A binder at this site on a peptidase from Pseudomonadota faced a mixed chemical problem: covering a patch of aliphatic and aromatic side chains while accommodating the charged, mostly acidic, residues around it.

Target sequence: MNEQAINIAIVRWLNDVVIGLNLCPFAGKPTGENRVRIFISPATDDELLLQDLRREMELLDEKSASEIETTLVVIPHHLHDFFDYNQFLNWAEKMIKRNGWTGVYQLATFHPDYCFAGAEPDDAENLTNRSPYPILHVIREASLEKALQFYEGIDAVPDNNKKCVESLSMEQKRKLFPYLIDN

Starting design, a helical minibinder of 94 residues: GIGQRALELVKELRAIASNERFSERSREFFLEARHFLLKKLFNLFSQSLEDLRRSIEELLRRVEEYYREHSGEMSEEERRAARFVRRRLREILS

Structure prediction before any mutation:
Amino acid sequence: MNEQAINIAIVRWLNDVVIGLNLCPFAGKPTGENRVRIFISPATDDELLLQDLRREMELLDEKSASEIETTLVVIPHHLHDFFDYNQFLNWAEKMIKRNGWTGVYQLATFHPDYCFAGAEPDDAENLTNRSPYPILHVIREASLEKALQFYEGIDAVPDNNKKCVESLSMEQKRKLFPYLIDN
Amino acid sequence: GIGQRALELVKELRAIASNERFSERSREFFLEARHFLLKKLFNLFSQSLEDLRRSIEELLRRVEEYYREHSGEMSEEERRAARFVRRRLREILS
Repeated sequence: MNEQAINIAIVRWLNDVVIGLNLCPFAGKPTGENRVRIFISPATDDELLLQDLRREMELLDEKSASEIETTLVVIPHHLHDFFDYNQFLNWAEKMIKRNGWTGVYQLATFHPDYCFAGAEPDDAENLTNRSPYPILHVIREASLEKALQFYEGIDAVPDNNKKCVESLSMEQKRKLFPYLIDN
Repeated sequence: GIGQRALELVKELRAIASNERFSERSREFFLEARHFLLKKLFNLFSQSLEDLRRSIEELLRRVEEYYREHSGEMSEEERRAARFVRRRLREILS
């Protein structure tokens, strides 16, 4: 797998889906200001991935939000199974707590086979979180709180996002989610 | 709505969790409460308001249990903070 090809796929997904469909209030400004770090993890198992994740959070400790607002940890070689991905989150949360990062960093989740609790795998609402590769999105809680401080209409967000992806035609889905067609 | 009111509580929890006159146990509890709530608010971009409501109900149970189990060890200021958070969570759910 070519690292440059993976990076291109992630950048396209970020611009076309996340920002383009307005699914995340935090993506546009940091992306336009080159403050979103894309880290492609070479990890092939849980231990190596946990080490990568810890090191990426240590990097966020060293860098200001004006340098790196947030990090996408892309996982092309591990956690292909969504169940395994969810199980890994337990280890990641323990690592966050052990390092004193509770209240500092949190994780948002994206996966090619993402399925919300209570949803069916084929439900269109799952598309909001279906990415080209498994991703752990490391978010500074300070950045999140700042972005949400003046956010209007937060109560409408879940329904708006669901309606947005449910309204997509098959042609639009093919263009926006080319990485899911081979399913 | 429930999301906006929960966001206001996150701001209030910041001051509560950083009160140096509180015991380490209470500061950690309120820090965890703030972390939990902020995480569930961000989940609104991928989950439902019903999920947020259920999470707030769980947090209310945790606060009520914390108060019941530890109120005798708390200062009056700590008890007031716990009762404040409990009241705000009940108001958010009403």

All structures and binding effects here were a model's predictions, plausible but never measured. Each mutant was built on the incumbent, the best design so far, and compared with it. Substituted residues belong to the binder, and their contact partners to the target.

Q4R/F42L changed Gln4 in helix 1, whose backbone hydrogen-bonded to Asp155, and Phe42 in helix 2, which lay against Cys24, Ala108, Ile139 and Leu144. Following these substitutions, the binder was predicted to bind more strongly and became the incumbent. Arg4 kept the backbone bond, Leu42 exchanged Cys24 for Phe26, and binder His35 gained hydrogen bonds to target Gln106. The smaller leucine may have let helix 2 settle, though neither substitution was tested alone.

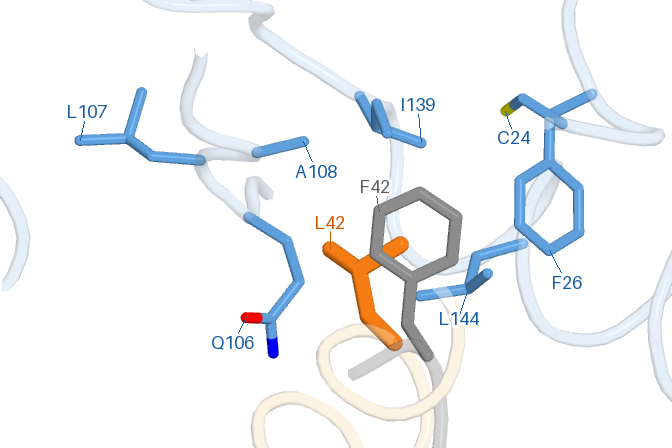
F42L near target Ala108, Ile139 and Leu144, with the old side chain gray, the new one orange and target residues blue. Each close-up shows one of several predicted models, with close polar atoms joined by dashes; the text follows the consensus of the predictions, so the two can differ.

R14H/F45Q/Q47V replaced Arg14, salt-bridged to Glu145; Phe45, nestled among Pro25, Phe26, Leu148, Tyr151 and Val157; and loop residue Gln47, which grazed Phe116 and Pro158. Versus the incumbent, this mutant was predicted to be about equally good and was not kept. His14 lost the bridge, Gln45 met only Leu23, and Val47 stayed peripheral. Binder Leu49 gained contact with target Pro158, but that hardly explained why the losses were tolerated.

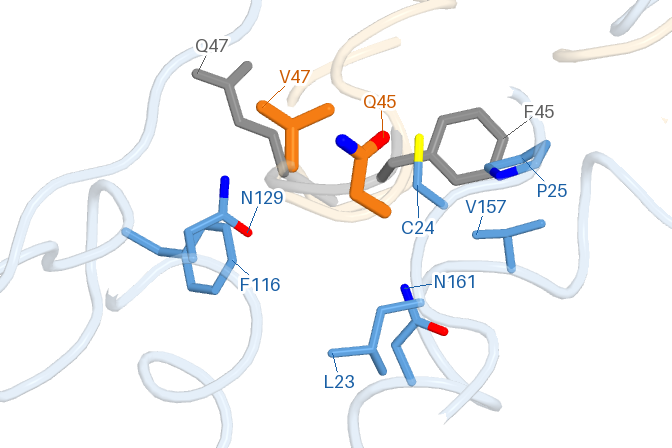
F45Q and Q47V with target Leu23, Pro25, Phe116 and Val157.

L38I/S48Y altered Leu38, which rested on Glu141, Leu144 and Glu145 from helix 2, and loop residue Ser48, at the edge of Pro158. The mutant was expected to bind worse. It could not be placed reliably; branching near the backbone at 38 or bulk at 48 may have spoiled the fit.

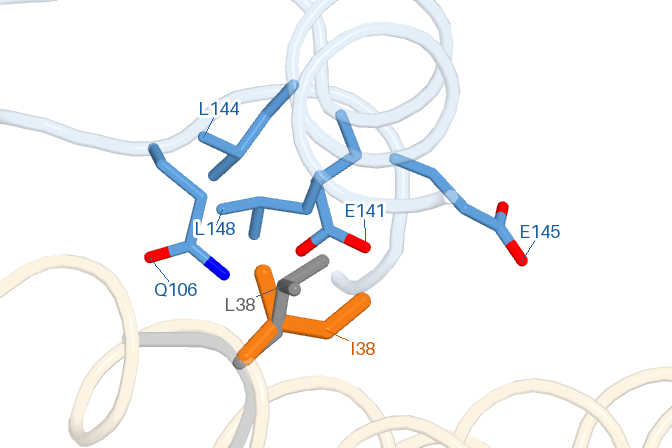
L38I with target Glu141, Leu144 and Glu145.

F45I/S46W changed Phe45, in its hydrophobic cluster, and neighboring Ser46, which touched Phe116. Predicted binding was diminished. Ile45 contacted Cys24, Phe26 and Val157 and made a backbone bond to Asn161, while Trp46 spread across Ala108, Phe110, Phe116, Thr128 and Asn129. Since glutamine had been tolerated at 45, the large indole seemed the likelier burden.

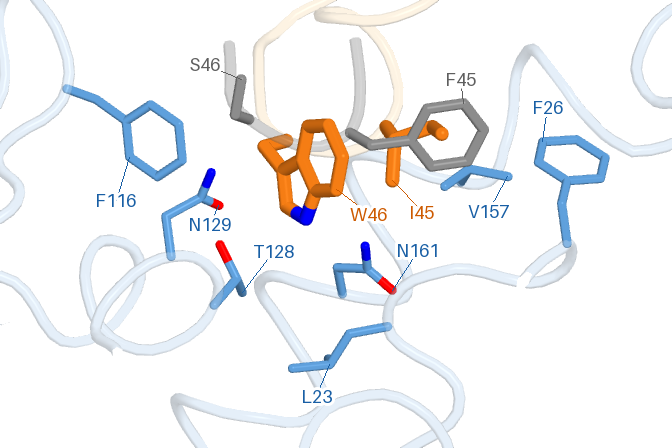
F45I and S46W with target Phe26, Phe116, Asn129 and Val157.

E32A/K39S removed the helix 2 salt bridges from Glu32 to Lys97 and from Lys39 to Glu93. Afterward, modelled binding was about as strong as before, and the incumbent stayed. Ala32 only brushed Thr102, and Ser39 Gln106. The ion pairs perhaps barely repaid the cost of shedding water.

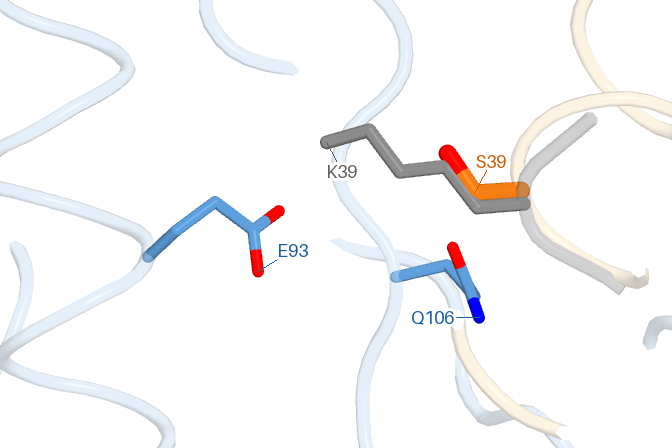
K39S with target Glu93 and Gln106.

I2R/R14Y/S46W replaced Ile2, backbone-bonded to Asp155, along with Arg14 at Glu145 and Ser46 at Phe116. Against the incumbent, this was predicted to be the weaker binder. Arg2 kept its bond, Tyr14 found no steady partner, and Trp46 again spread widely, now hydrogen-bonding to Asn129. Binder Arg4, Arg34 and Leu38 lost contacts while Lys39 and Gln47 gained some, suggesting a shift to accommodate tryptophan.

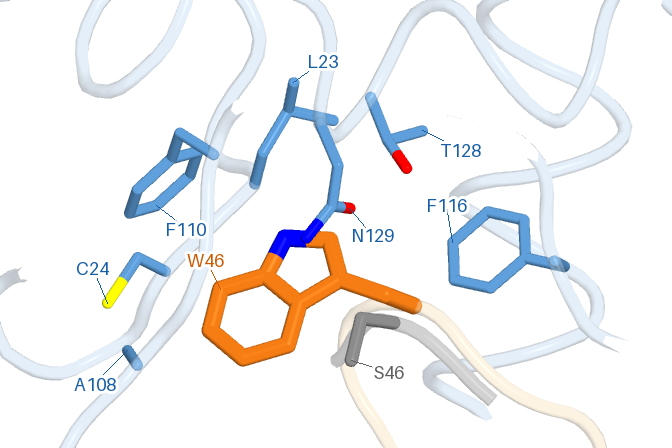
S46W with target Phe110, Phe116, Thr128 and Asn129.

R4K/L31H changed Arg4, backbone-bonded to Asp155, and Leu31, which leaned on Thr102 from helix 2. The mutant bound worse in the prediction. Lys4 retained the bond, but His31 disengaged, and binder Glu32 and His35 lost their polar links to target Lys97 and Gln106. Leucine may have helped seat this stretch of helix.

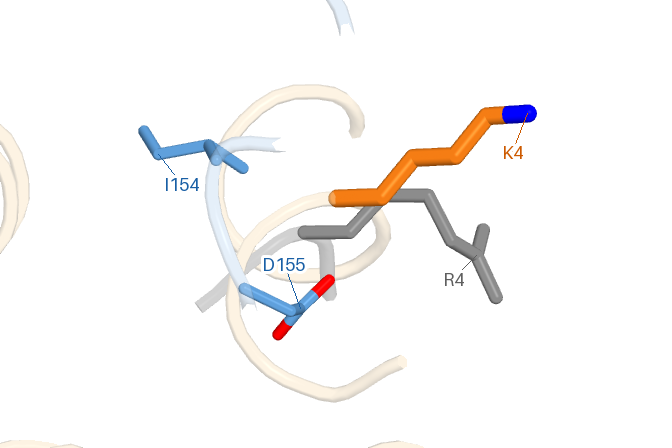
R4K with target Ile154 and Asp155.

E32D/S46M shortened Glu32, the partner of Lys97, and lengthened Ser46 beside Phe116. Computed binding was diminished, and no dependable arrangement emerged. Bulk at 46 was again a suspect, as was aspartate's low helix propensity.

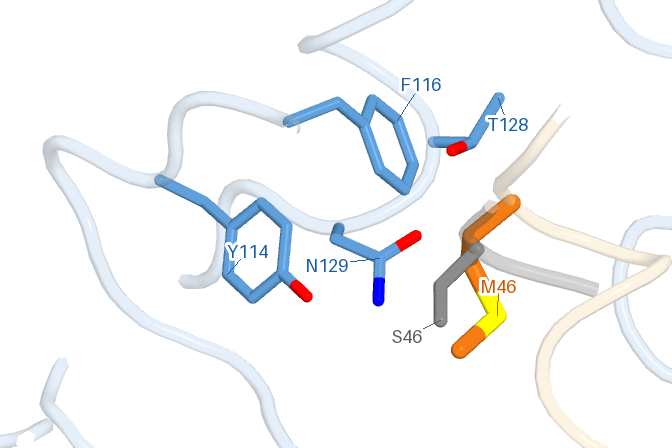
S46M with target Tyr114, Phe116, Thr128 and Asn129.

K11V/R34Y replaced Lys11 in helix 1, which skimmed Gln149, and Arg34 in helix 2, salt-bridged to Glu141 and Glu145. With these substitutions, the binder was predicted to bind more strongly, and both were carried forward. Val11 lightly met Glu145 and Gln149, while Tyr34 lay against Gly103 and Glu141 and hydrogen-bonded to Glu145. The ring plausibly covered surface while still satisfying a carboxylate, although valine may have contributed.

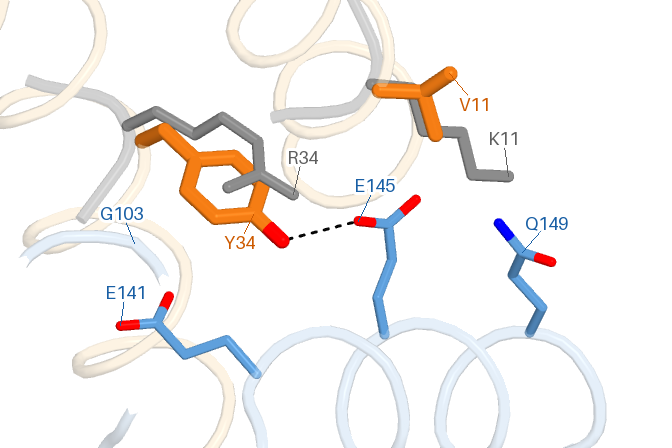
R34Y and K11V with target Gly103, Glu141, Glu145 and Gln149.

I2Y/Q47H changed Ile2, bonded to Asp155, and Gln47, now resting on Phe116. Versus the incumbent, the mutant was modelled as about equally good and was set aside. Both contacts persisted; a bond made through the backbone presumably depended little on the side chain at 2.

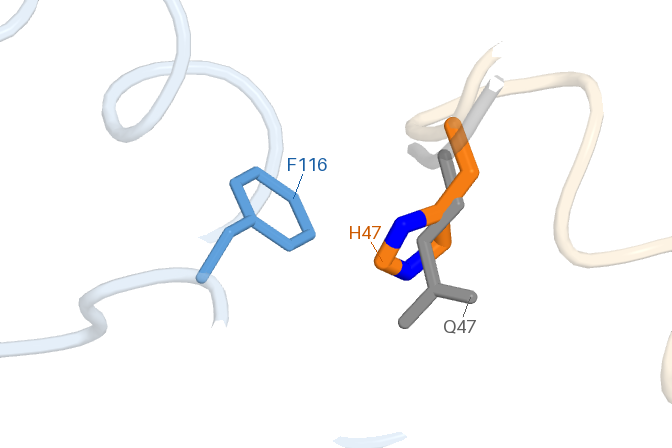
Q47H with target Phe116.

G1S/V11L altered Gly1, marginally touching Asp155, and Val11, close to Glu145 and Gln149. The mutant was expected to bind worse. Ser1 hydrogen-bonded to Asp155 and Leu11 engaged its neighbors more fully, but binder Arg4 lost target Asp155 and binder Val10 lost target Glu145. The new contacts may have nudged helix 1 out of position.

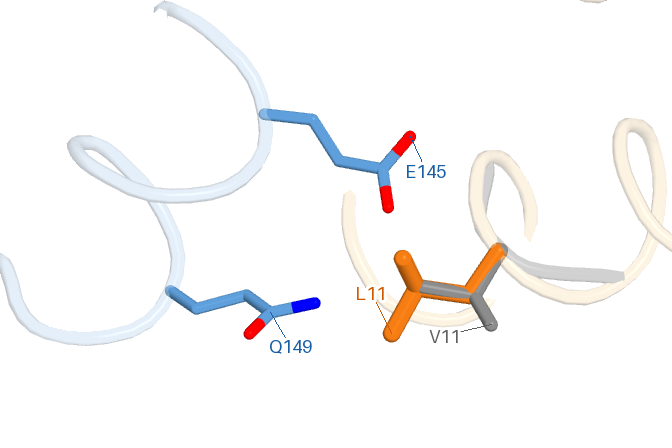
V11L with target Glu145 and Gln149.

R14K/L31F replaced Arg14, which lay along Glu145 and paired with its charge, and Leu31, on Thr102. Predicted binding was greatly diminished, with no trustworthy placement. Because losing the Arg14 bridge had once been tolerated, crowding by Phe31 seemed the likelier cause.

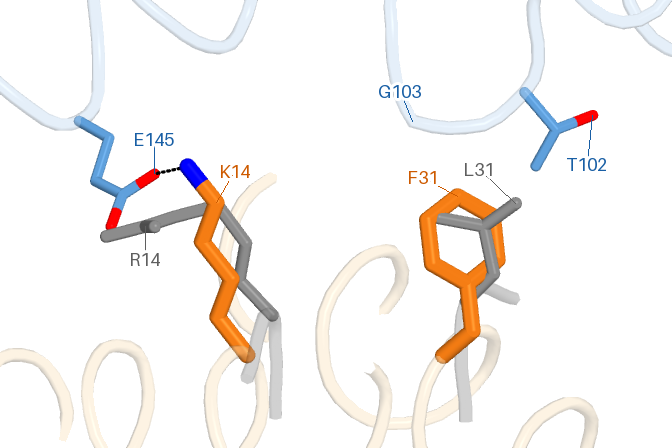
L31F and R14K with target Thr102, Gly103 and Glu145.

E28M/L42V/E77D changed Glu28, barely reaching Lys97; Leu42, against Ala108, Ile139 and Leu144; and Glu77 in helix 4, without a steady partner. Following these substitutions, modelled binding was stronger, and the mutant became the incumbent. Val42 kept only Leu144, and neither Met28 nor Asp77 engaged the target. Binder Val11 gained packing against target Glu145, while binder His35 left target Thr102. These contacts did not explain the gain.

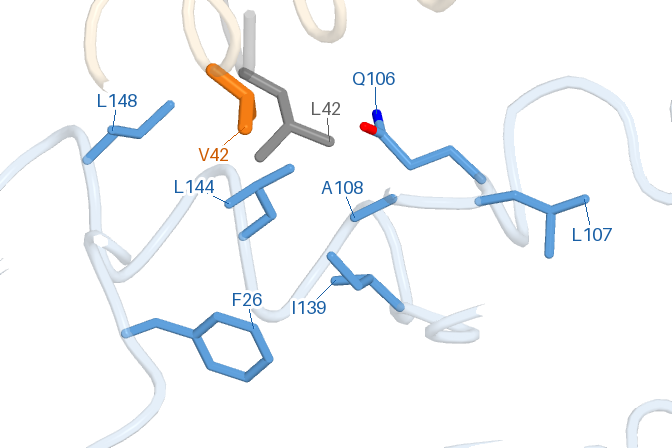
L42V with target Ala108, Ile139 and Leu144.

G3Q/L7M/L41R replaced Gly3, backbone-bonded to Asp155; Leu7, on Leu148 and Gln149; and Leu41, at the fringe of Leu148 and Ile154. Compared with the incumbent, this was predicted to be a far weaker binder. Its position was uncertain. A charge beside hydrophobic residues or crowding at 3 could have been responsible.

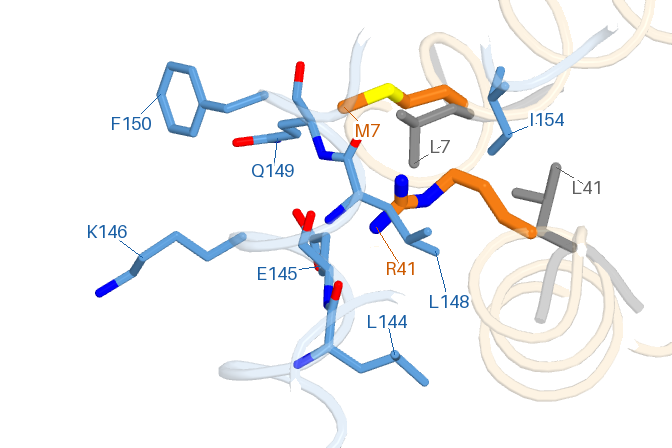
L41R and L7M, laid onto the earlier design's pose, with target Leu148, Gln149 and Ile154.

L38V/S48W changed Leu38, on Glu141 and Leu144, and Ser48, just touching Pro158. The mutant bound far worse in the prediction and had no reliable pose. Like L38I/S48Y, it combined a β-branched residue with a loop aromatic, so their effects could not be separated.

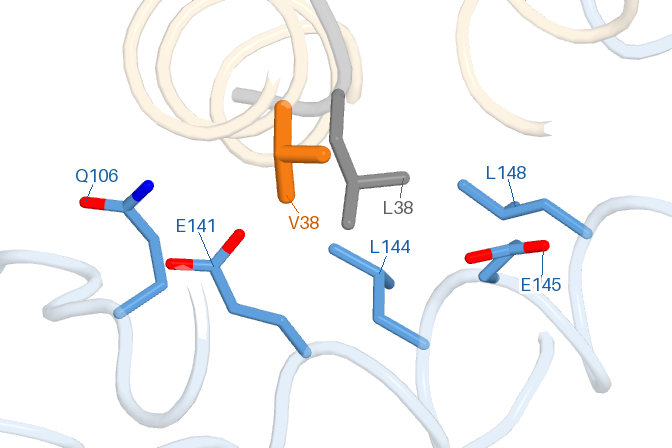
L38V with target Glu141, Leu144 and Leu148.

V11K/H35L replaced Val11, against Glu145 and Gln149, and His35, which contacted Gln106 and hydrogen-bonded to Glu141. Computed binding was sharply diminished, leaving the geometry unresolved. Leucine cannot donate a side-chain hydrogen bond and may have left Glu141 unsatisfied, though the restored lysine could also have mattered.

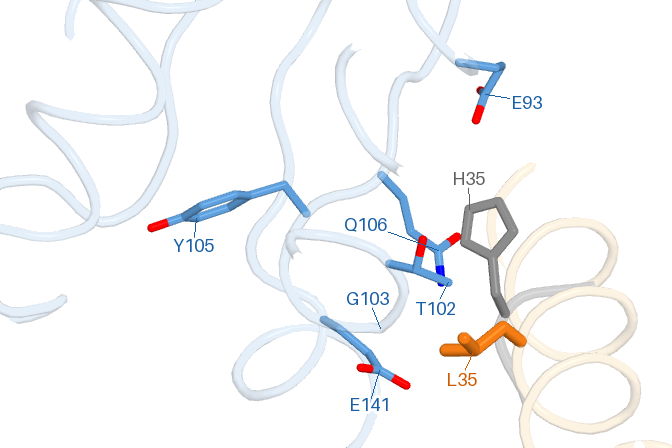
H35L with target Thr102, Gln106 and Glu141.

S18A/V42L changed Ser18 in helix 1, which had no stable target contact, and Val42, on Leu144. After these substitutions, the binder was predicted to bind more strongly, and both were kept. Ala18 stayed off the interface, Leu42 added Pro25, and binder Leu38 regained target Glu145. Alanine may have steadied its helix; leucine's reach was an uncertain explanation, since the reverse substitution had also accompanied a gain.

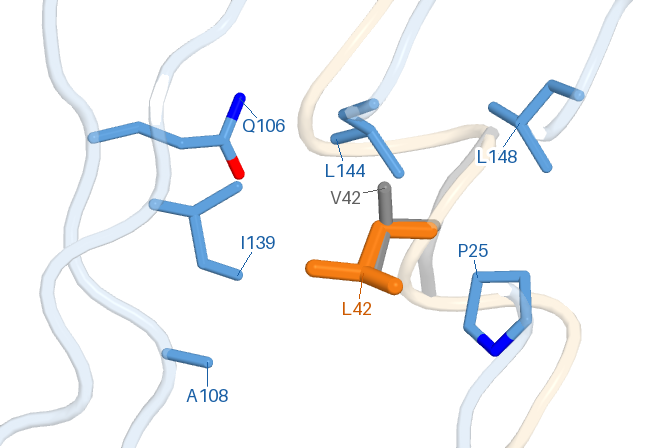
V42L with target Pro25, Ile139 and Leu144.

M28R/L49R replaced Met28, without a steady partner, and Leu49 in helix 3, which covered Asp155 and Pro158. Versus the incumbent, the mutant was modelled as much the weaker binder. Arg28 remained unengaged, while Arg49 formed a salt bridge with Glu125 in place of the old contacts, and packing shifted at binder Leu42 and Phe45. The ion pair probably could not compensate for the lost nonpolar contact.

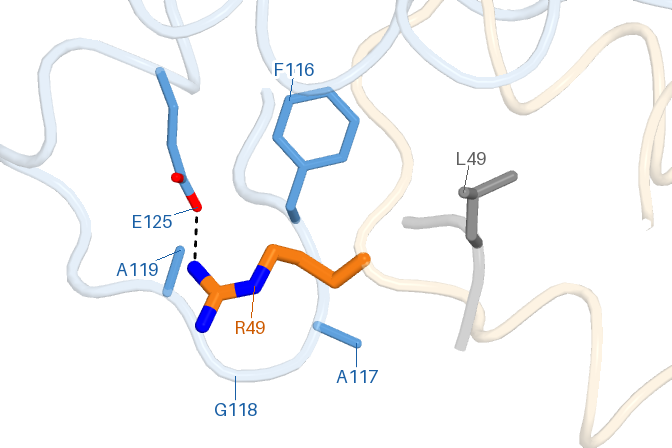
L49R, with the old binder laid onto the new pose, near target Phe116 and Glu125.

The best design carried Q4R/K11V/S18A/E28M/R34Y/F42L/E77D. It was predicted to bind far better than the start, with a confidently modelled interface.

Final sequence: GIGRRALELVVELRAIAANERFSERSRMFFLEAYHFLLKKLLNLFSQSLEDLRRSIEELLRRVEEYYREHSGEMSEDERRAARFVRRRLREILS

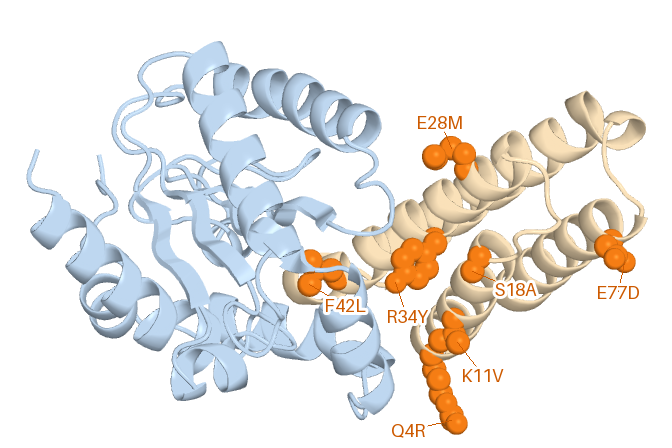
The final complex, target pale blue and binder pale orange, with side chains that differ from the start as orange spheres.

Overall, the predictions favored a binder whose backbone at positions 2 to 4 met target Asp155, with Leu7 on target Leu148 and a compact valine at 11. Helix 2 carried much of the interface: leucines at 31 and 38, an aliphatic residue at 42, and hydrogen-bonding rings, Tyr34 and His35, facing target Glu145 and Glu141. Binder Leu44 and Leu49 covered target Pro158. Binder Phe45 and the salt bridges from positions 14, 32 and 39 were retained but appeared replaceable in some combinations.

The changes to avoid, all inferred from combined substitutions, were bulk at 46, histidine or phenylalanine at 31, leucine at 35, β-branching at 38 together with an aromatic at 48, and arginine at 41 or 49.